# Reading a nanobody interface on a HalX domain-containing protein

The target is a HalX domain-containing protein from Halobacteria.

Target sequence: MLFDEVTDLIDDHSRDELESQLTELRDEQEELAAGYDVESLDEFREQLAEENFSAAELRERRNVIATWEAINTELGLVKHALQLYDDVVELSSPRTDSHSTLA

Starting nanobody, numbered sequentially from its first residue: DVQLVESGGGLVQPGGSLRLSCAASGRTFSYFAMGWFRQAPGKAREFVVAITRRGRTYDAVSLEGRFTISRDNAKNTVYLQINSLRPEDTAVYYCASGVWRDLLRSSEGGDVFYWGQGTLVTVSS

This is the structural model for those sequences.
Amino acid sequence: MLFDEVTDLIDDHSRDELESQLTELRDEQEELAAGYDVESLDEFREQLAEENFSAAELRERRNVIATWEAINTELGLVKHALQLYDDVVELSSPRTDSHSTLA
Amino acid sequence: DVQLVESGGGLVQPGGSLRLSCAASGRTFSYFAMGWFRQAPGKAREFVVAITRRGRTYDAVSLEGRFTISRDNAKNTVYLQINSLRPEDTAVYYCASGVWRDLLRSSEGGDVFYWGQGTLVTVSS
Repeated sequence: MLFDEVTDLIDDHSRDELESQLTELRDEQEELAAGYDVESLDEFREQLAEENFSAAELRERRNVIATWEAINTELGLVKHALQLYDDVVELSSPRTDSHSTLA
Repeated sequence: DVQLVESGGGLVQPGGSLRLSCAASGRTFSYFAMGWFRQAPGKAREFVVAITRRGRTYDAVSLEGRFTISRDNAKNTVYLQINSLRPEDTAVYYCASGVWRDLLRSSEGGDVFYWGQGTLVTVSS
């Protein structure tokens, strides 16, 4: 379940470390996209459907897809961990916000 | 085809050092994590060390301090420095490429993209 993986990230990392990982993962996505002259994994998959690639190139591109999918999955987990991280911090510091004086 | 070619294996004395190289063909080397595995006679292949594309390293706890991985993305090459060699380090050493999480979890090479042919290291007096 994604919840266990997200809570493991929060337990193992500071907020600053997770933000650094988010930047690194986005940079990796951009490097892959630039290396293959595409804007996204979906566009990369569309190129794979072309019949002019050799068997060796198709194999390498499938490995790149696997790498790109792992990056996308990790990026999603890190985003969720950052979202949940803030919620935990807010629950531990309720006395300092103007909304606590609502009524 | 992507090929991984190990070199640098051979016969060394206990206490010695050895540096293995793994040359990769193709232009996709810099996108993948790389690792070293070894297989001693009569044993399963086991994880030794891995390095991410950005240079973070992970090593097997039982080998702490004696095995160092590095990579040179400009040369498409990964290195393994082995220090303080012991007879139990005798094994065939394999270079591998893959997704970094899969390398760390694969003792027998599930989800590894490519394996090298291996290079034999023999530690004997």

Every structure and every change in binding described here is computed, not measured.

## CDR3 and its surroundings

The first variant carries p.Gly98Met + p.Val99Asn + p.Asp111Leu, all in CDR3, the third of the nanobody's three binding loops. In the parent sequence, Val99 rests against target Ala66, while Gly98 and Asp111 have no lasting contact with the target. For this binder, p.Gly98Met + p.Val99Asn + p.Asp111Leu is predicted to hinder binding, by a large margin, so the parent sequence stays. The model no longer settles on a reliable placement, so there are no new contacts to read. One possible cost is size, since methionine puts a long side chain where glycine has none, but three swaps made together can't be told apart.

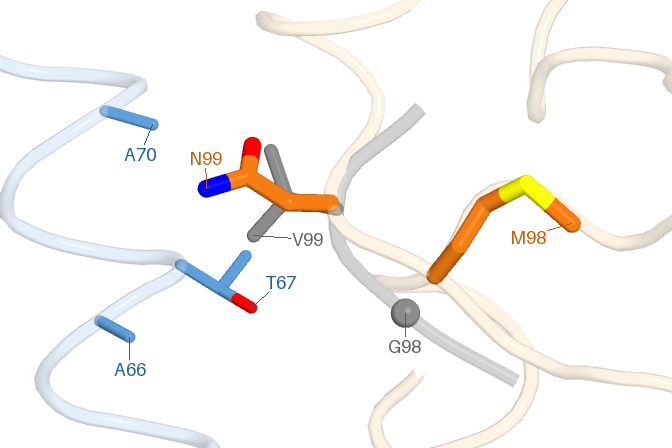
Close-up of p.Val99Asn and p.Gly98Met near target Ala66, Thr67 and Ala70, with the old side chains in gray, the new ones in orange and the target's residues in blue. Dashes in these pictures mark polar contacts in a single prediction; the text follows the consensus of the predictions, so the two can differ.

The next variant pairs p.Arg53Trp in CDR2 with p.Phe113Asn in CDR3. Arg53 lies along target Glu28 and forms a salt bridge, a pairing of opposite charges, with target Glu31. Phe113 packs against target Asn63 and Ala66. Consequence of p.Arg53Trp + p.Phe113Asn: much weaker binding, as modelled, and the parent sequence is kept. The binding pose is too uncertain to give contacts. Tryptophan has no charge to offer Glu31, and asparagine has little greasy surface for Ala66; either loss could matter, and this pair doesn't say which.

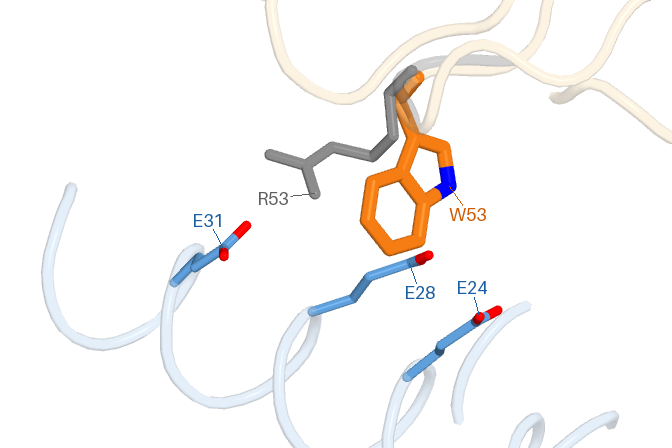
Close-up of p.Arg53Trp laid onto the earlier design's pose, with target Glu24, Glu28 and Glu31.

Position 113 is now changed alone, with p.Phe113Glu. The old phenylalanine is the one that sits on target Asn63 and Ala66. When you put p.Phe113Glu into the binder, predicted affinity for the target falls steeply, and the parent sequence carries on unchanged. No dependable set of contacts replaces the old one. Here the effect belongs to a single swap: a greasy ring probably suits this spot beside Ala66 better than a negative charge does.

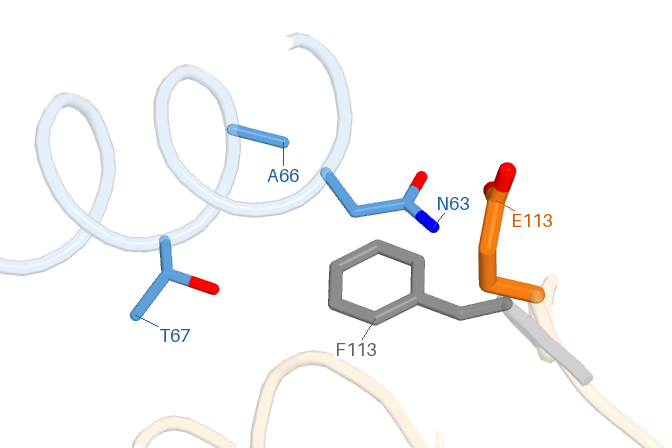
Close-up of p.Phe113Glu laid onto the earlier design's pose, with target Asn63, Ala66 and Thr67.

## CDR1 and the arginines

This variant combines p.Tyr31Phe + p.Phe32Leu in CDR1 with p.Phe113Leu in CDR3. Tyr31 packs against target Leu32 and Tyr36, Phe32 against target Asn63 and Val64, and Phe113 against target Asn63 and Ala66. For this binder, p.Tyr31Phe + p.Phe32Leu + p.Phe113Leu is expected to hinder binding badly, and the parent sequence remains the one to beat. The model can't place the variant with confidence. All three new side chains are still greasy, so greasiness alone seems not to be enough; the loss of two aromatic rings may count, though the swaps aren't separated.

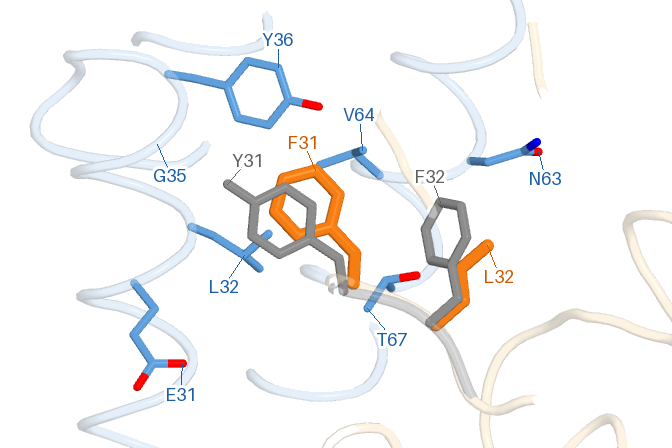
Close-up of p.Tyr31Phe and p.Phe32Leu laid onto the earlier design's pose, with target residues including Leu32, Tyr36, Asn63 and Val64.

The following variant holds p.Arg54Asn + p.Arg101Gln + p.Tyr114Trp. In CDR2, Arg54 packs on target Glu28 and forms a salt bridge with target Glu31. In CDR3, Arg101 forms a salt bridge with target Glu74, and Tyr114 packs on target Arg59 and hydrogen-bonds to target Asn63. Consequence of p.Arg54Asn + p.Arg101Gln + p.Tyr114Trp: weakened binding, by prediction, though the drop is less severe than those before it. The parent sequence stands. Again no trustworthy pose emerges. Two positive charges that faced glutamates are gone, which is a likely cost, but the share of each swap is unknown.

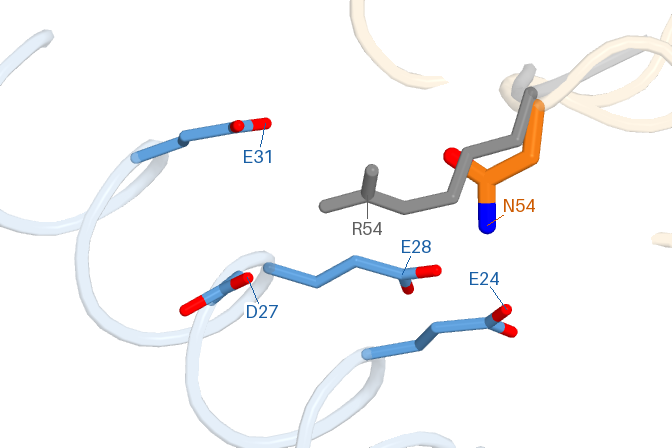
Close-up of p.Arg54Asn laid onto the earlier design's pose, with target Glu24, Asp27, Glu28 and Glu31.

Next comes p.Arg101Ser by itself, at the CDR3 arginine that pairs with target Glu74. When you put p.Arg101Ser into the binder, affinity for the target is predicted to fall a long way, and the parent sequence is retained. The modelled contacts are too unsure to describe. Serine is short and uncharged, so it can't replace the salt bridge to Glu74, and that is the probable reason.

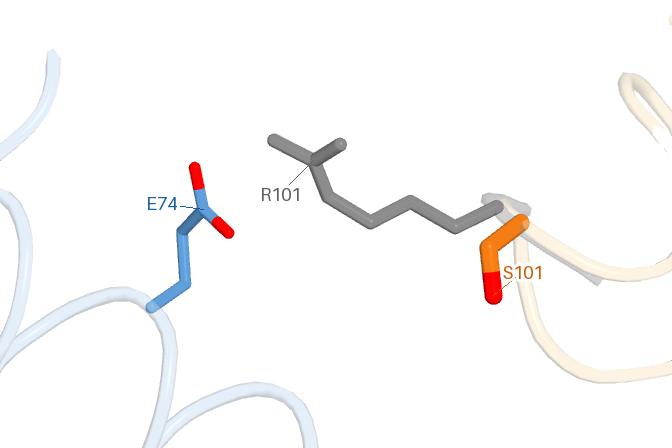
Close-up of p.Arg101Ser laid onto the earlier design's pose, with target Glu74.

Another single swap, p.Tyr31Ser, returns to CDR1, where the tyrosine lies against target Leu32 and Tyr36. For this binder, p.Tyr31Ser is predicted to hinder binding strongly, so it isn't carried forward. The model finds no firm position for the new binder. Serine is small and polar, and it probably leaves Leu32 and Tyr36 without a partner of useful size.

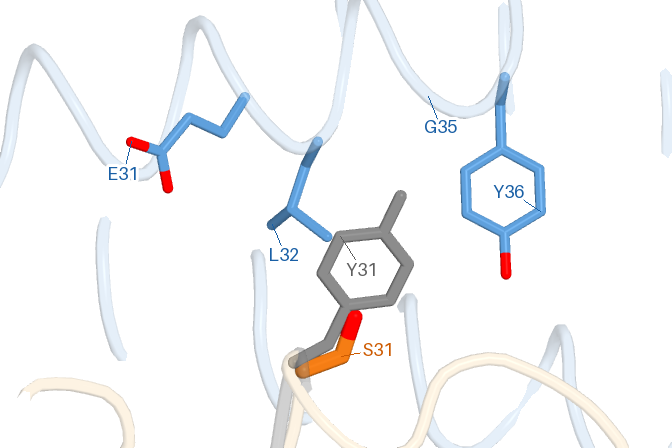
Close-up of p.Tyr31Ser laid onto the earlier design's pose, with target Glu31, Leu32, Gly35 and Tyr36.

## CDR1 and CDR2 side by side

This variant joins p.Tyr31Leu in CDR1 to p.Thr52Arg in CDR2. Tyr31 touches target Leu32 and Tyr36, as before, while Thr52 has no steady contact with the target. Consequence of p.Tyr31Leu + p.Thr52Arg: strengthened binding, according to the prediction. This variant becomes the new parent sequence. Leu31 still packs on target Leu32 and Tyr36, Arg52 forms a salt bridge with target Glu28, and the binder's Trp100, itself unchanged, now packs on target Ala70 and Ile71. The new charge pair is a plausible source of the gain, but the two swaps arrive together and can't be credited separately.

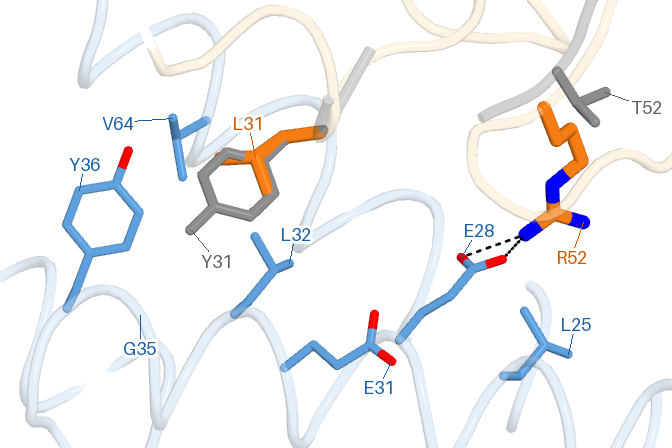
Close-up of p.Tyr31Leu and p.Thr52Arg, with target residues including Glu28, Leu32 and Tyr36.

On that parent sequence, the next variant makes p.Val99Tyr + p.Arg101Ile in CDR3. Val99 packs on target Ala66, and Arg101 keeps its salt bridge with target Glu74. When you put p.Val99Tyr + p.Arg101Ile into the binder, modelled affinity for the target falls sharply, and the parent sequence doesn't change. No settled pose is available. Isoleucine can't pair with Glu74, which probably hurts; whether the larger tyrosine adds to the damage is left open.

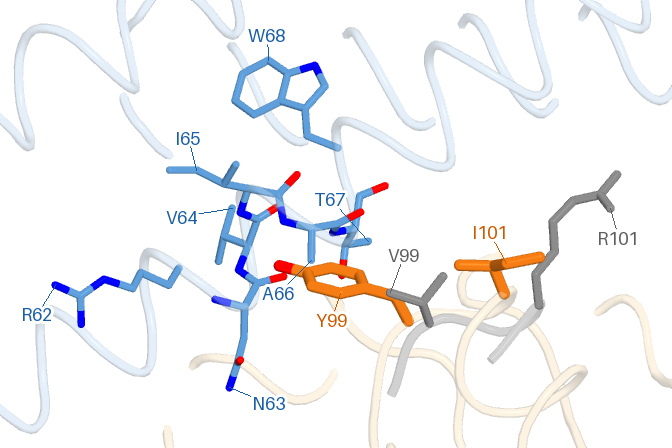
Close-up of p.Arg101Ile and p.Val99Tyr laid onto the earlier design's pose, with target residues including Asn63, Ala66 and Thr67.

Here p.Arg56Ser in CDR2 is combined with p.Phe113Leu in CDR3. Arg56 packs on target Gln21 and forms a salt bridge with target Glu24; Phe113 is still on target Asn63 and Ala66. For this binder, p.Arg56Ser + p.Phe113Leu is computed to hinder binding by a wide margin, and the parent sequence holds its place. The prediction gives no clear view of the new interface. The lost charge opposite Glu24 is a likely contributor, but this pair can't show how much the leucine matters.

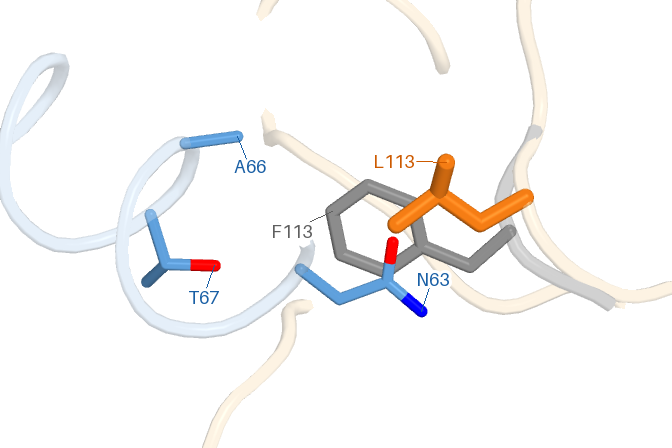
Close-up of p.Phe113Leu laid onto the earlier design's pose, with target Asn63, Ala66 and Thr67.

## The start of CDR1, and the charged contacts

The variant here has one swap, p.Arg27Met, at the start of CDR1, where the arginine has no steady contact with the target. Consequence of p.Arg27Met: strengthened binding, as predicted, and the swap joins the parent sequence. Met27 itself only grazes target Glu60. More changes around it. The backbone of Thr28 now hydrogen-bonds to Glu60 in place of its earlier packing there, Phe32 also packs on Glu60, and Arg101 adds a salt bridge with target Glu5. In exchange, Leu31 no longer packs on target Tyr36, nor Arg53 on target Glu31. The extra charge pair at Glu5 may help, but the contacts don't fully explain how this swap brings it about.

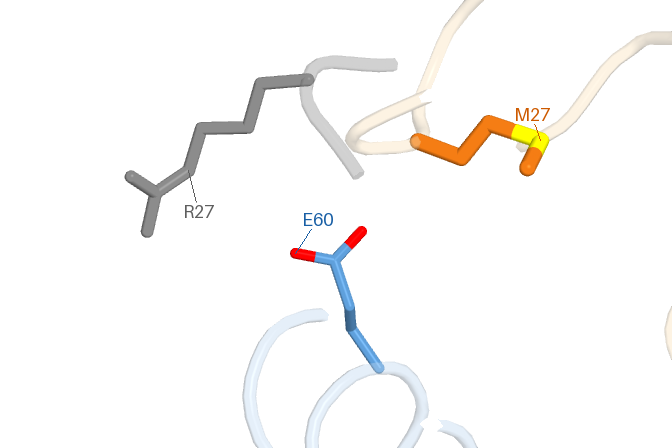
Close-up of p.Arg27Met, with the old binder laid onto the new pose, beside target Glu60.

The next variant brings p.Arg52Ile in CDR2 and p.Arg101Ser in CDR3. Arg52 is paired with target Glu28. Arg101 now has salt bridges with both target Glu5 and Glu74, and also packs on target Ala70. When you put p.Arg52Ile + p.Arg101Ser into the binder, affinity for the target is expected to fall heavily, and the parent sequence stays in place. There is no reliable pose to inspect. Both swaps remove a positive charge that faces glutamate, a probable cost, and p.Arg101Ser was already harmful alone in the earlier prediction; the part played by position 52 remains unclear.

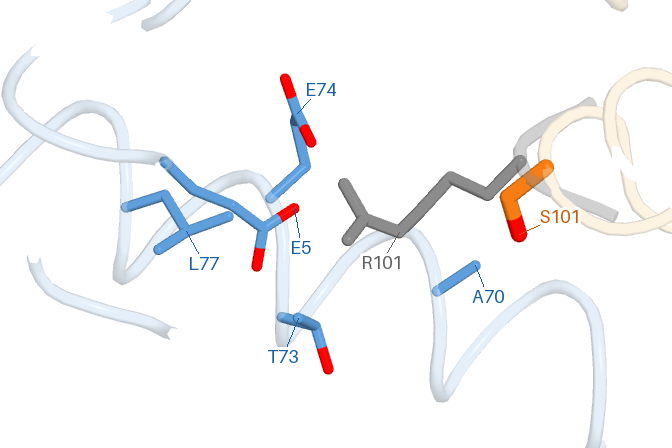
Close-up of p.Arg101Ser laid onto the earlier design's pose, with target Glu5, Ala70, Thr73, Glu74 and Leu77.

This variant changes two CDR3 positions, p.Arg101Tyr + p.Phe113His. The arginine holds target Glu5 and Glu74 and lies on Ala70, while the phenylalanine covers target Asn63 and Ala66. For this binder, p.Arg101Tyr + p.Phe113His is predicted to hinder binding severely, so the parent sequence is left alone. The model commits to no one arrangement. Tyrosine is large but lacks arginine's charge, which suggests that size can't stand in for the salt bridges. Histidine is more polar than phenylalanine, and its separate effect is unknown.

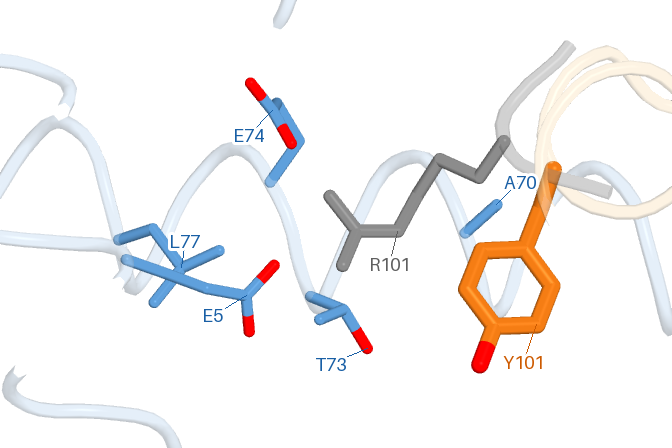
Close-up of p.Arg101Tyr laid onto the earlier design's pose, with target Glu5, Ala70, Thr73, Glu74 and Leu77.

Now p.Arg56Ser is tried alone, removing the CDR2 arginine that packs on target Gln21 and pairs with target Glu24. Consequence of p.Arg56Ser: severely weakened binding in the prediction, and the parent sequence goes on without it. The new contacts can't be read with any confidence. With only one swap made, the loss can be assigned to position 56, and the missing charge opposite Glu24 is the likely reason.

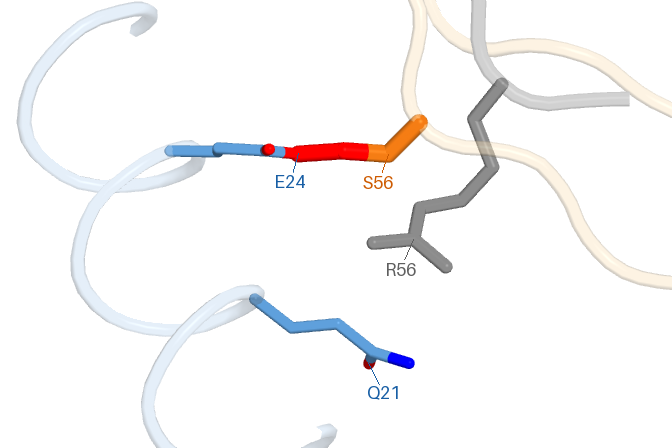
Close-up of p.Arg56Ser, with target Gln21 and Glu24.

## All three loops at once

The next variant takes one swap from each loop: p.Leu31Tyr + p.Arg56Ser + p.Asp102Phe. Leu31 makes only light contact with target Leu32, Tyr36, Glu60, Val64 and Thr67. Arg56 has its usual partners, Gln21 and Glu24, and Asp102 has no lasting contact. When you put p.Leu31Tyr + p.Arg56Ser + p.Asp102Phe into the binder, predicted affinity for the target falls by a large amount, and the parent sequence is kept. This time the contacts can be read, and the binder has moved. Tyr31 packs on target Ala34, Phe102 packs on target Leu32 and Thr67, and Ser56 holds nothing steadily. Arg52 now pairs with Glu24 and Arg53 packs on Glu31, but Arg54 leaves Glu28, Val99 leaves Ala66 and Trp100 leaves Ala70. Losing Arg56 probably accounts for much of this, since that swap alone was also predicted to be costly; the other two aren't isolated.

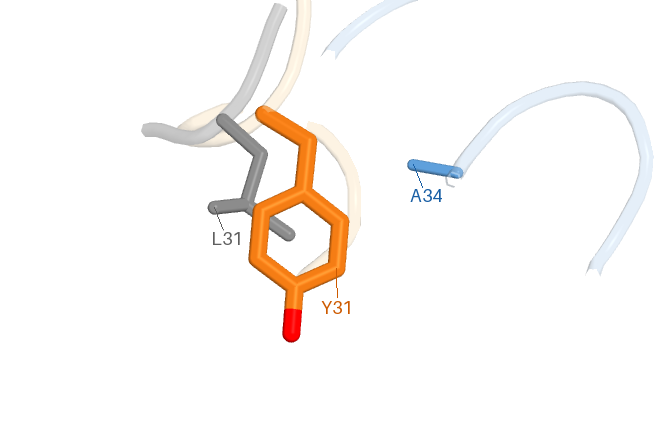
Close-up of p.Leu31Tyr, with the old binder laid onto the new pose, beside target Ala34.

Another variant spans the loops with p.Leu31Tyr + p.Arg53Gln + p.Val99Asn. Leu31 has the same light contacts, Arg53 packs on target Glu28 and forms salt bridges with Glu28 and Glu31, and Val99 packs on target Ala66. For this binder, p.Leu31Tyr + p.Arg53Gln + p.Val99Asn is predicted to help binding, and it becomes the parent sequence. Tyr31 packs firmly on target Glu31, Leu32 and Tyr36. Gln53 keeps its packing on Glu28 but loses both salt bridges, and Asn99 packs on target Thr67 and Ala70. Elsewhere, Ser30 hydrogen-bonds to Glu31, Arg52 adds a salt bridge with Glu74, and Arg101 packs on Thr73, while Trp100 gives up Ala70, Ile71 and Glu74. The fuller tyrosine contact may contribute, though no single swap can claim the gain.

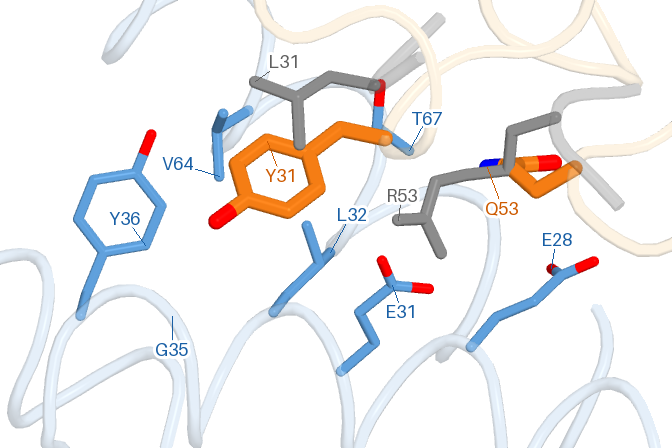
Close-up of p.Leu31Tyr and p.Arg53Gln, with target residues including Glu28, Glu31, Leu32 and Tyr36.

That last parent sequence is the best design overall, predicted to bind far better than the start. It differs from the start by p.Arg27Met + p.Thr52Arg + p.Arg53Gln + p.Val99Asn, with position 31 back to tyrosine.

Best design: DVQLVESGGGLVQPGGSLRLSCAASGMTFSYFAMGWFRQAPGKAREFVVAIRQRGRTYDAVSLEGRFTISRDNAKNTVYLQINSLRPEDTAVYYCASGNWRDLLRSSEGGDVFYWGQGTLVTVSS

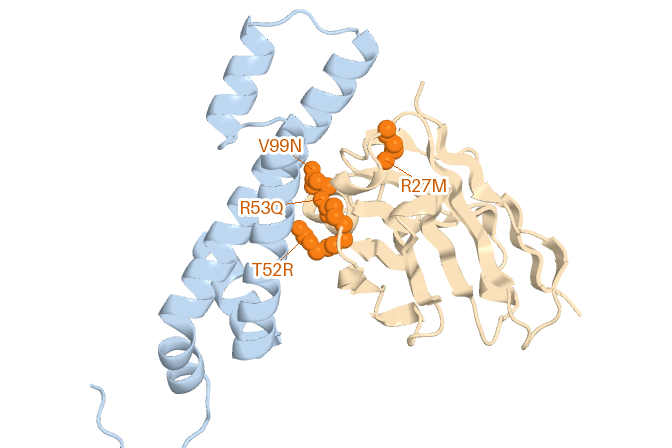
The whole final complex, with the target in pale blue, the binder in pale orange and the side chains that differ from the start as orange spheres.

## What this target wants from a binder

The predictions favor positive charge facing the target's many glutamates. Arg56, opposite Glu24, and Arg101, opposite Glu5 and Glu74, have the clearest support, because serine alone at either position is predicted to be very costly. No uncharged replacement tried at 101 succeeds, though the others came with further swaps. Arg52 looks useful beside Glu28 and Glu74, but it was never tested alone. Arg54 makes similar contacts, and its one replacement came in company. Not every arginine is needed: glutamine at 53 appears in the best design.

The predictions also favor greasy or aromatic side chains at two places. Position 113 suits phenylalanine, against Asn63 and Ala66; glutamate alone fails there, and asparagine, leucine and histidine fail in company. Position 31 needs enough bulk for Leu32 and Tyr36. Both tyrosine and leucine occur in improved designs, while serine alone does badly. Phe32 and Tyr114 make sensible contacts, but neither was tested alone.

Two lessons stay open. Methionine at 27 helps by itself in the prediction, for reasons the contacts only partly show. Asparagine at 99 appears in both a failed and an improved combination, so its value depends on its company or is small.

What to avoid, then, is removing the charge at 56 or 101, putting a negative charge at 113, or shrinking position 31 to a small polar residue.